Redesigning a nanobody against a Planctomycetia WGR domain

The surface this nanobody covers, on a WGR domain-containing protein from Planctomycetia, consists of a strand and a neighboring helical stretch rich in glutamate. All structures and binding effects described here are computed, and none is measured.

Target sequence: MDDRLVVVFEAHHPDRDHHRWYEMAVGRDLFDHWMMTIRYGRIGQPGQQRRYTAVDPDALRAIIRAHLLRRLSAPRRIGCAYRLASCMCATELDLSWLPEDVIERFERSPLSGPER

Starting nanobody: QVQLVESGGGLVQAGGSLRLSCVVSGSYDRVRFSGWYRQAPGKQRELVAAINSYGDINYVDSVKGRFTISKDNAKKTVYLQMNSLKPEDTADYFCNLLLRAGGLRMVWGQGTQVTVSS

Folding the sequences together gives this model.
Amino acid sequence: MDDRLVVVFEAHHPDRDHHRWYEMAVGRDLFDHWMMTIRYGRIGQPGQQRRYTAVDPDALRAIIRAHLLRRLSAPRRIGCAYRLASCMCATELDLSWLPEDVIERFERSPLSGPER
Amino acid sequence: QVQLVESGGGLVQAGGSLRLSCVVSGSYDRVRFSGWYRQAPGKQRELVAAINSYGDINYVDSVKGRFTISKDNAKKTVYLQMNSLKPEDTADYFCNLLLRAGGLRMVWGQGTQVTVSS
Repeated sequence: MDDRLVVVFEAHHPDRDHHRWYEMAVGRDLFDHWMMTIRYGRIGQPGQQRRYTAVDPDALRAIIRAHLLRRLSAPRRIGCAYRLASCMCATELDLSWLPEDVIERFERSPLSGPER
Repeated sequence: QVQLVESGGGLVQAGGSLRLSCVVSGSYDRVRFSGWYRQAPGKQRELVAAINSYGDINYVDSVKGRFTISKDNAKKTVYLQMNSLKPEDTADYFCNLLLRAGGLRMVWGQGTQVTVSS
């Protein structure tokens, strides 16, 4: 089963030396339903895995959006932010699984300056 | 409108080194992620190394300590320094950018072959 989209985020807590990772993969399951697989945990550990499926892609997009919004609340909840670590997709159209308005919030530049 | 041109691949003996370059051209807003991927025959394309807009770097475990990703924003170039090359590193290597140009876009190069002989 080939993933159509894989995105990885990492969060580093500067004062507690805690490093977390979060992977979201979108693809087809064995029954040709859309599936999101999330894997997450502390860096260096195998982590946890959860699967969500839908026949209707819009239903899966809603689930994807909810999970990404939950990652965006990390600074208020755990004191550090998730940042995009990697992203791969099979085709450019597969990027449409990512809600652009939410993804933009992950990539807002701090005072350290954007790529100039 | 955005184009990536890779260079620096070739044939090298095991234990040798290569430096891949990926030059970015065209009009875009900003780069969110730059990466190098590879694909060996009969295998899926895999991430090798990535660097995000904050400078955070990620490597696949099999290349840690041997490969170094870097970028030069002034030259719009992404590099992959590959040292201590092994035959299992043989693959097509692809440069990849996730960027904003009106919307979120993912752009790939055409690839450069790296062949490591034993």

Residues are numbered sequentially along each chain, not by an antibody scheme. Every substitution is in the binder, and each round is compared with the working design, the best so far.

Round 1 substitutes V to T at position 31 in CDR1 and S to R at position 53 in CDR2. V31 grazes target E115, and S53 hydrogen bonds to target E107. Introducing the pair lowers predicted affinity, so the starting design stays. The variant cannot be placed reliably on the target, leaving the cause unclear.

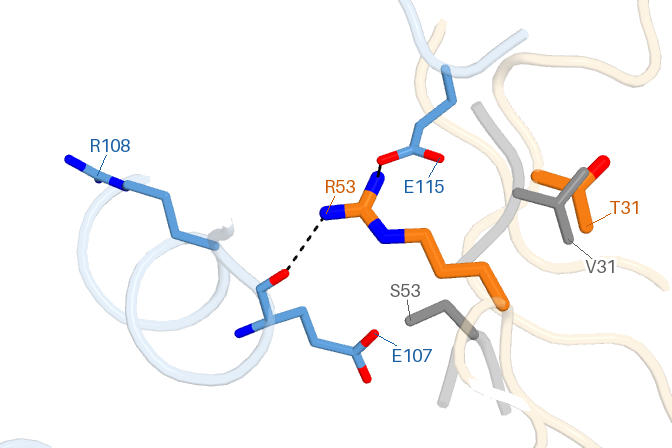
V to T at 31 and S to R at 53 near target E107, R108 and E115, with old side chains gray, new ones orange and target residues blue. Dashes in these pictures mark polar contacts in a single prediction; only those that persist from model to model count as bonds in the text.

Round 2 substitutes F to V at position 33 in CDR1 and M to L at position 106 in CDR3. F33 rests on target A85 and S86, and M106 on target C87, M88, C89 and L95. The variant shows far better predicted binding and becomes the working design. V33 meets target L84 and A85, while L106 keeps methionine's partners. Binder L47, N96 and L98 gain contacts along the strand, although R45 leaves target M88. The smaller valine may let the strand settle closer, but the two effects cannot be separated.

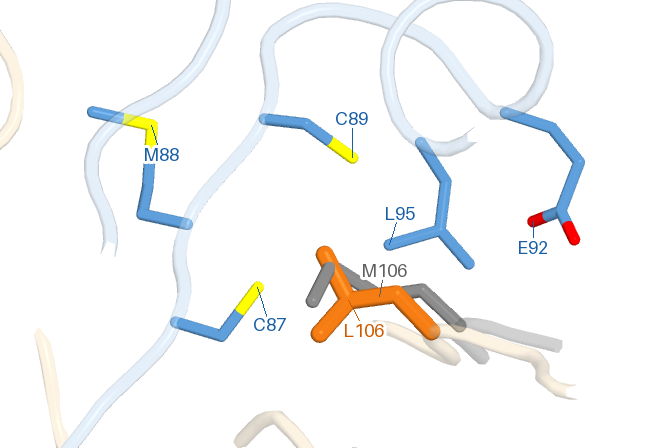
M to L at 106 beside target C87, M88, C89 and L95.

Round 3 substitutes R to H at position 32 and V to W at position 33. R32 forms a salt bridge with target E107, and V33 lies against target L84 and A85. When introduced, these changes severely impair predicted binding and are dropped. No dependable complex emerges. Tryptophan may be too bulky to fit against the strand.

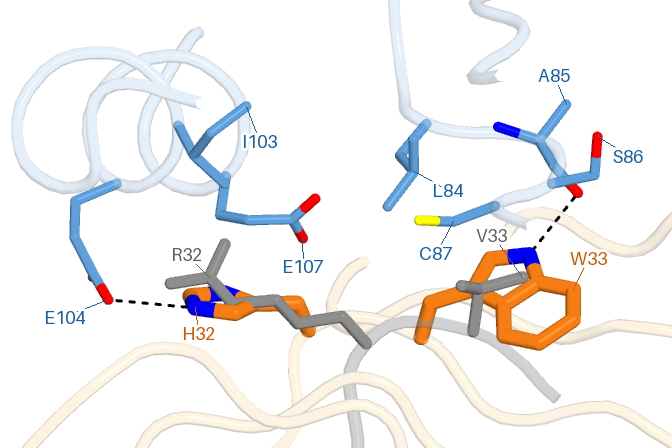
R to H at 32 and V to W at 33 near target L84, A85, S86 and E107.

Round 4 substitutes S to R at position 53 and Y to F at position 54. S53 now lacks a stable partner, while Y54 leans on target R83 and hydrogen bonds to the target's R108 backbone. If both were made, binding would probably be little changed, so neither is adopted here. R53 reaches target E107, E115 and R116, and F54 touches target R83 and S112 to P114. These new contacts may only offset the lost hydrogen bond.

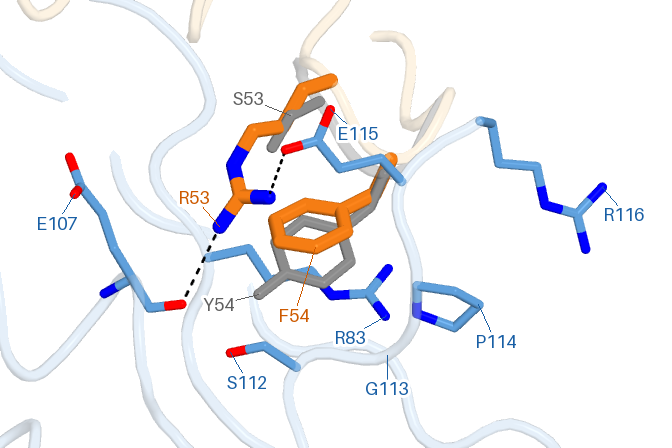
S to R at 53 and Y to F at 54 among target R83, E107, P114, E115 and R116.

Round 5 substitutes Y to R at position 28 in CDR1 and L to D at position 104 in CDR3. Y28 has no lasting contact, whereas L104 lies against target E100 and I103, its backbone hydrogen bonded to E100. With these in place, the target is predicted to be engaged far worse, and both are rejected. The binding geometry is uncertain, but aspartate would put negative charge beside target E100, a plausible source of repulsion.

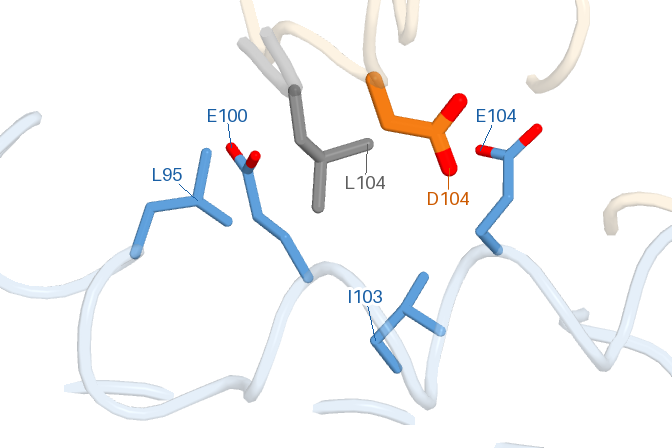
L to D at 104, laid onto the earlier design's pose, near target L95, E100, I103 and E104.

Round 6 substitutes R to P at position 32, N to Q at position 52 and R to F at position 100. R32 and R100 form salt bridges with target E107 and E104, respectively, and N52 hydrogen bonds to the target's L84 backbone. Introducing all three sharply lowers predicted affinity, and none is kept. The model finds no trustworthy arrangement. Lost charge pairing, a proline-distorted loop or the longer amide could each contribute.

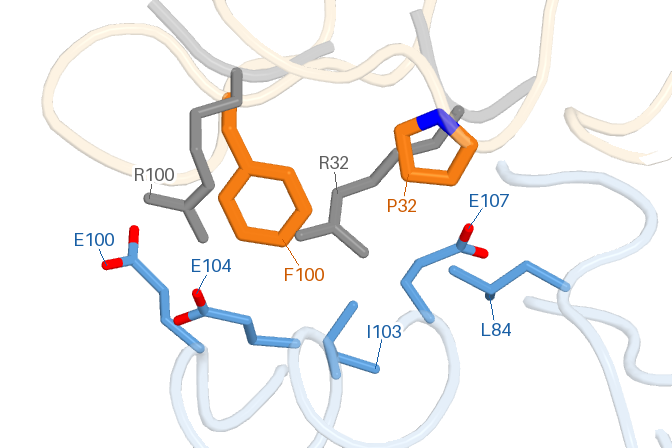
R to P at 32 and R to F at 100 near target L84, E104 and E107.

Round 7 substitutes R to K at position 30 and Y to D at position 54. R30 has no consistent partner at this stage, and Y54 contacts target R83 and R108. The variant shows poorer predicted binding and is set aside. K30 remains unengaged, and D54 forms a salt bridge with target R83 while binder D56 loses its own. The design seems to trade one bridge for another and give up an aromatic ring.

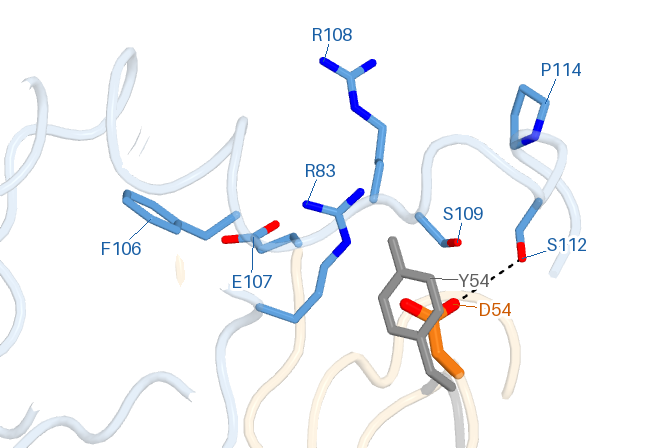
Y to D at 54 near target R83, E107 and R108.

Round 8 substitutes Y to F at position 54 and R to K at position 100. Y54 touches target R83 and R108, and R100 pairs with target E104. When introduced, the pair improves predicted binding and enters the working design. F54 lies against target R83 and E107, and K100 preserves the salt bridge. The ring and the positive charge appear to matter more than the hydroxyl or guanidinium, though neither substitution can take sole credit.

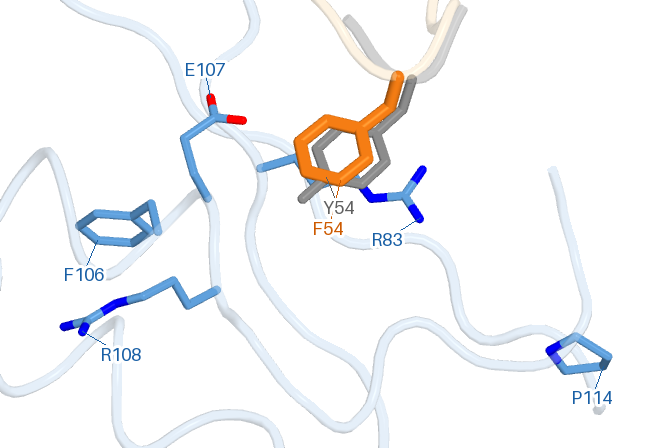
Y to F at 54 near target R83, E107 and R108.

Round 9 substitutes L to E at position 104 and L to A at position 106. L104 contacts target E100 and I103, and L106 covers target C87 to C89 and L95. If both were made, binding would probably be badly compromised, so the leucines stay. No credible complex is obtained. As in round 5, an acid near target E100 is a likely culprit.

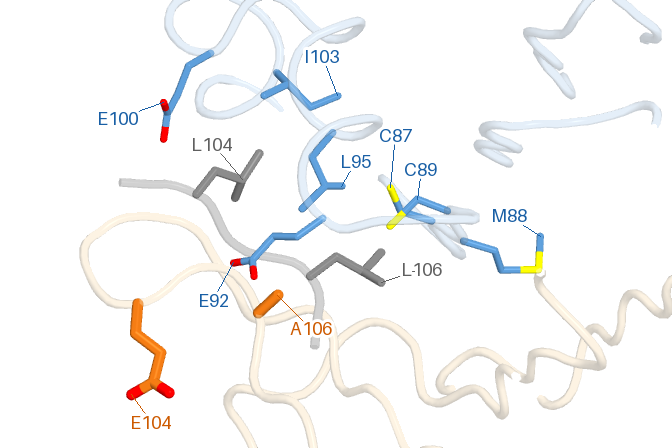
L to E at 104 and L to A at 106 near target C87, M88, L95, E100 and I103.

Round 10 substitutes G to A at position 55 and L to I at position 104. G55 makes no steady contact, and L104 sits against target E100 and I103. With these in place, modelled binding is weaker, and the working design stands. A55 finds no partner and I104 keeps leucine's contacts, but binder L98 loses target L95. Isoleucine's branching may shift CDR3, or alanine may strain CDR2.

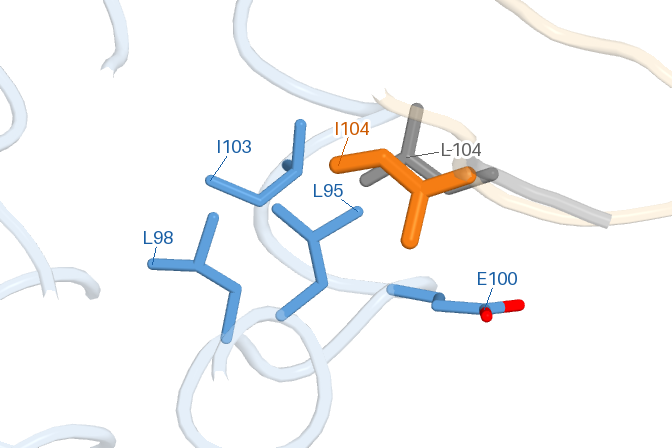
L to I at 104 near target L95, E100 and I103.

Round 11 substitutes G to K at position 55 and L to G at position 106. G55 is unengaged, while L106 covers target C87 to C89 and L95. Introducing the pair leaves predicted affinity about the same, and it is not adopted. K55 finds no partner, G106 only skims the target, and binder Y37, L47 and N96 lose strand contacts. Binder R105 gains contact with target E92, but the contacts do not explain why so much loss is tolerated.

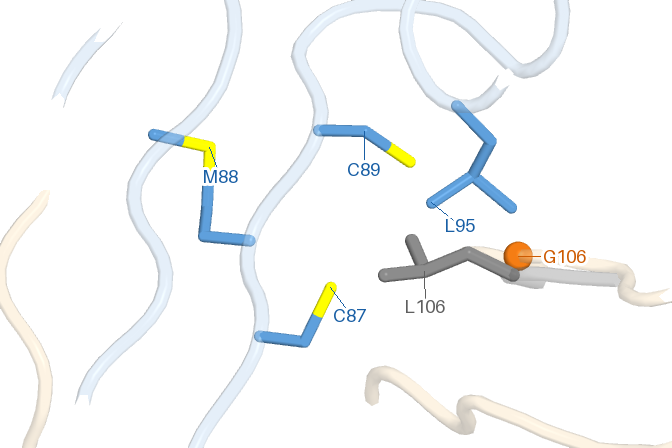
L to G at 106 beside target C87, M88, C89 and L95.

Round 12 substitutes L to M at position 98, G to R at position 102 and L to F at position 104, all in CDR3. L98 touches target C87 and L95, G102 grazes target E100, and L104 meets target E100 and I103. The variant shows poorer predicted binding and is discarded. M98 exchanges target L95 for L84, R102 still only grazes E100, and F104 adds target L95 and E104. Binder R30, Q44 and L47 lose contacts, suggesting that the added bulk displaces the nanobody.

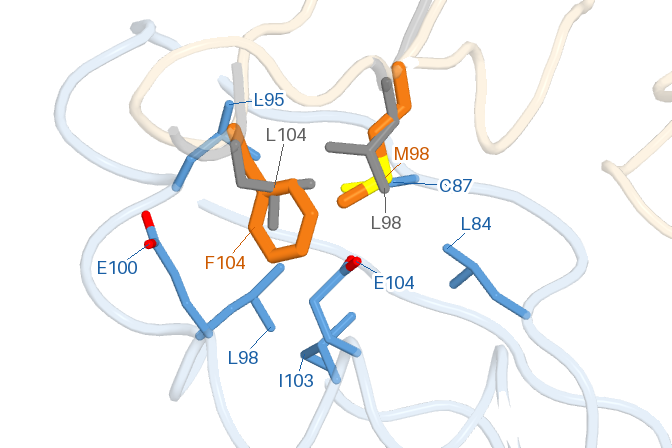
L to M at 98 and L to F at 104 near target L84, C87, L95, E100 and I103.

Round 13 substitutes V to T at position 33, N to S at position 52 and G to T at position 103. V33 now rests on target L84 and S86, N52 bonds to the target's L84 backbone, and G103 brushes target E100. When introduced, these changes impair predicted binding and are not kept. T33 stays against the strand, T103 adds little, and binder R30 loses its bridge to target E104. S52 is probably too short to maintain the hydrogen bond.

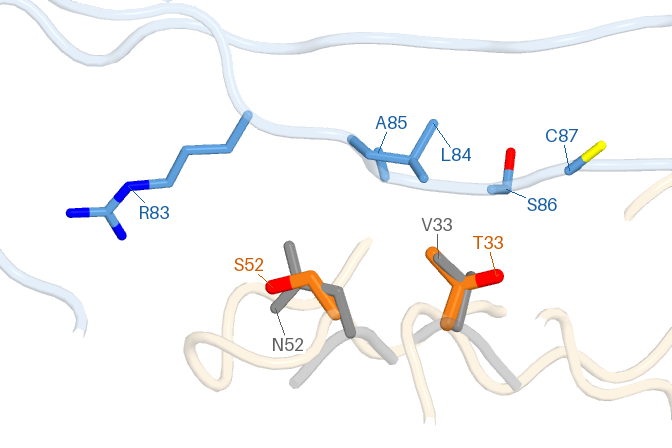
V to T at 33 and N to S at 52 beside target L84, A85 and S86.

Round 14 substitutes R to Y at position 32, L to F at position 99 and G to R at position 103. R32 pairs with target E104 and lies against E107, L99 has no stable partner, and G103 brushes target E100. If all three were made, binding would probably be improved, so they join the working design. Y32 retains contact with target E107, F99 remains unengaged, and R103 forms a salt bridge with target E92. That bridge may contribute, although it is not tested alone.

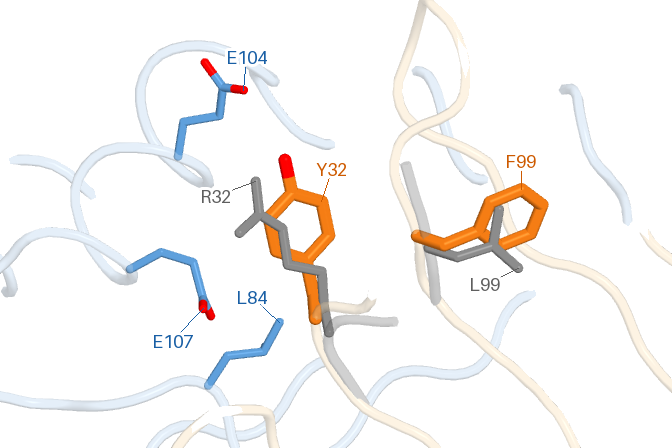
R to Y at 32 and L to F at 99 near target L84, E104 and E107.

Round 15 substitutes Y to H at position 32, A to V at position 50 and N to Q at position 96. Y32 touches target E107, A50 touches target S86, and N96 bonds to the target's C87 backbone. With these in place, the target is predicted to be engaged about equally well, and the working design stands. All three keep their partners, and H32 adds a hydrogen bond to target E104. Binder R103 gains a bridge to target E100 as K100 loses its bridge to target E104, so gains and losses may cancel. Histidine's tolerance here points to tryptophan as the likelier problem in round 3.

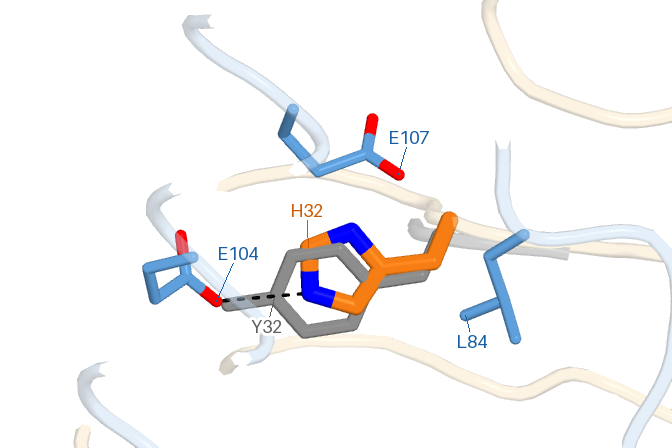
Y to H at 32 near target L84, E104 and E107.

Round 16 substitutes L to P at position 98, G to S at position 102 and L to S at position 106. Both leucines contact target C87 and L95, and G102 grazes target E100. Introducing these greatly lowers predicted affinity, and they are rejected. The variant has no reliable placement. Since position 106 tolerated glycine, proline may be the main problem, removing a nonpolar contact and constraining CDR3.

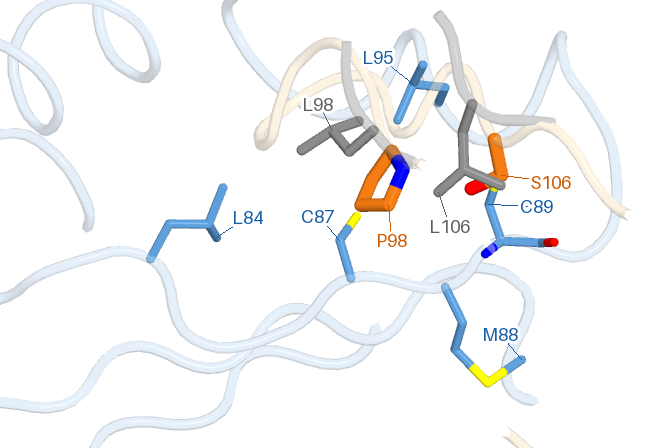
L to P at 98 and L to S at 106, laid onto the earlier design's pose, near target L84, C87, M88 and L95.

The best design comes from round 14 and carries Y32, V33, F54, F99, K100, R103 and L106. It is predicted to bind far better than the start, with a confidently modelled interface.

Final nanobody: QVQLVESGGGLVQAGGSLRLSCVVSGSYDRVYVSGWYRQAPGKQRELVAAINSFGDINYVDSVKGRFTISKDNAKKTVYLQMNSLKPEDTADYFCNLLFKAGRLRLVWGQGTQVTVSS

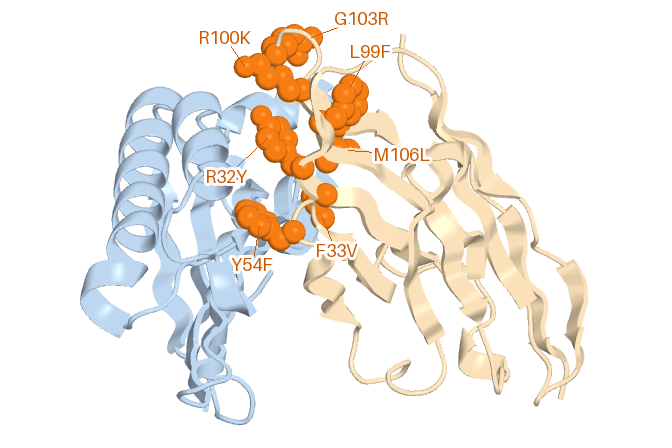
The whole final complex, with the target pale blue, the binder pale orange and side chains that differ from the start as orange spheres.

Against this target, the predictions favor a close fit along the strand from R83 to C89. In the binder, this means a compact valine at 33, an aromatic ring at 54 beside the acidic D56, and hydrogen bonds from Y37, N52 and N96 to the target backbone. Leucines at 98, 104 and 106 cover the nonpolar surface around target L95, although 106 can tolerate shrinking. Positive side chains at binder positions 100, 103 and 105 suit target E104 and E92, while position 32 accepts a neutral ring. The predictions argue most against acids at 104, and also against tryptophan at 33, proline at 32 or 98, aspartate at 54 and shortening N52, though each was tried only alongside other substitutions.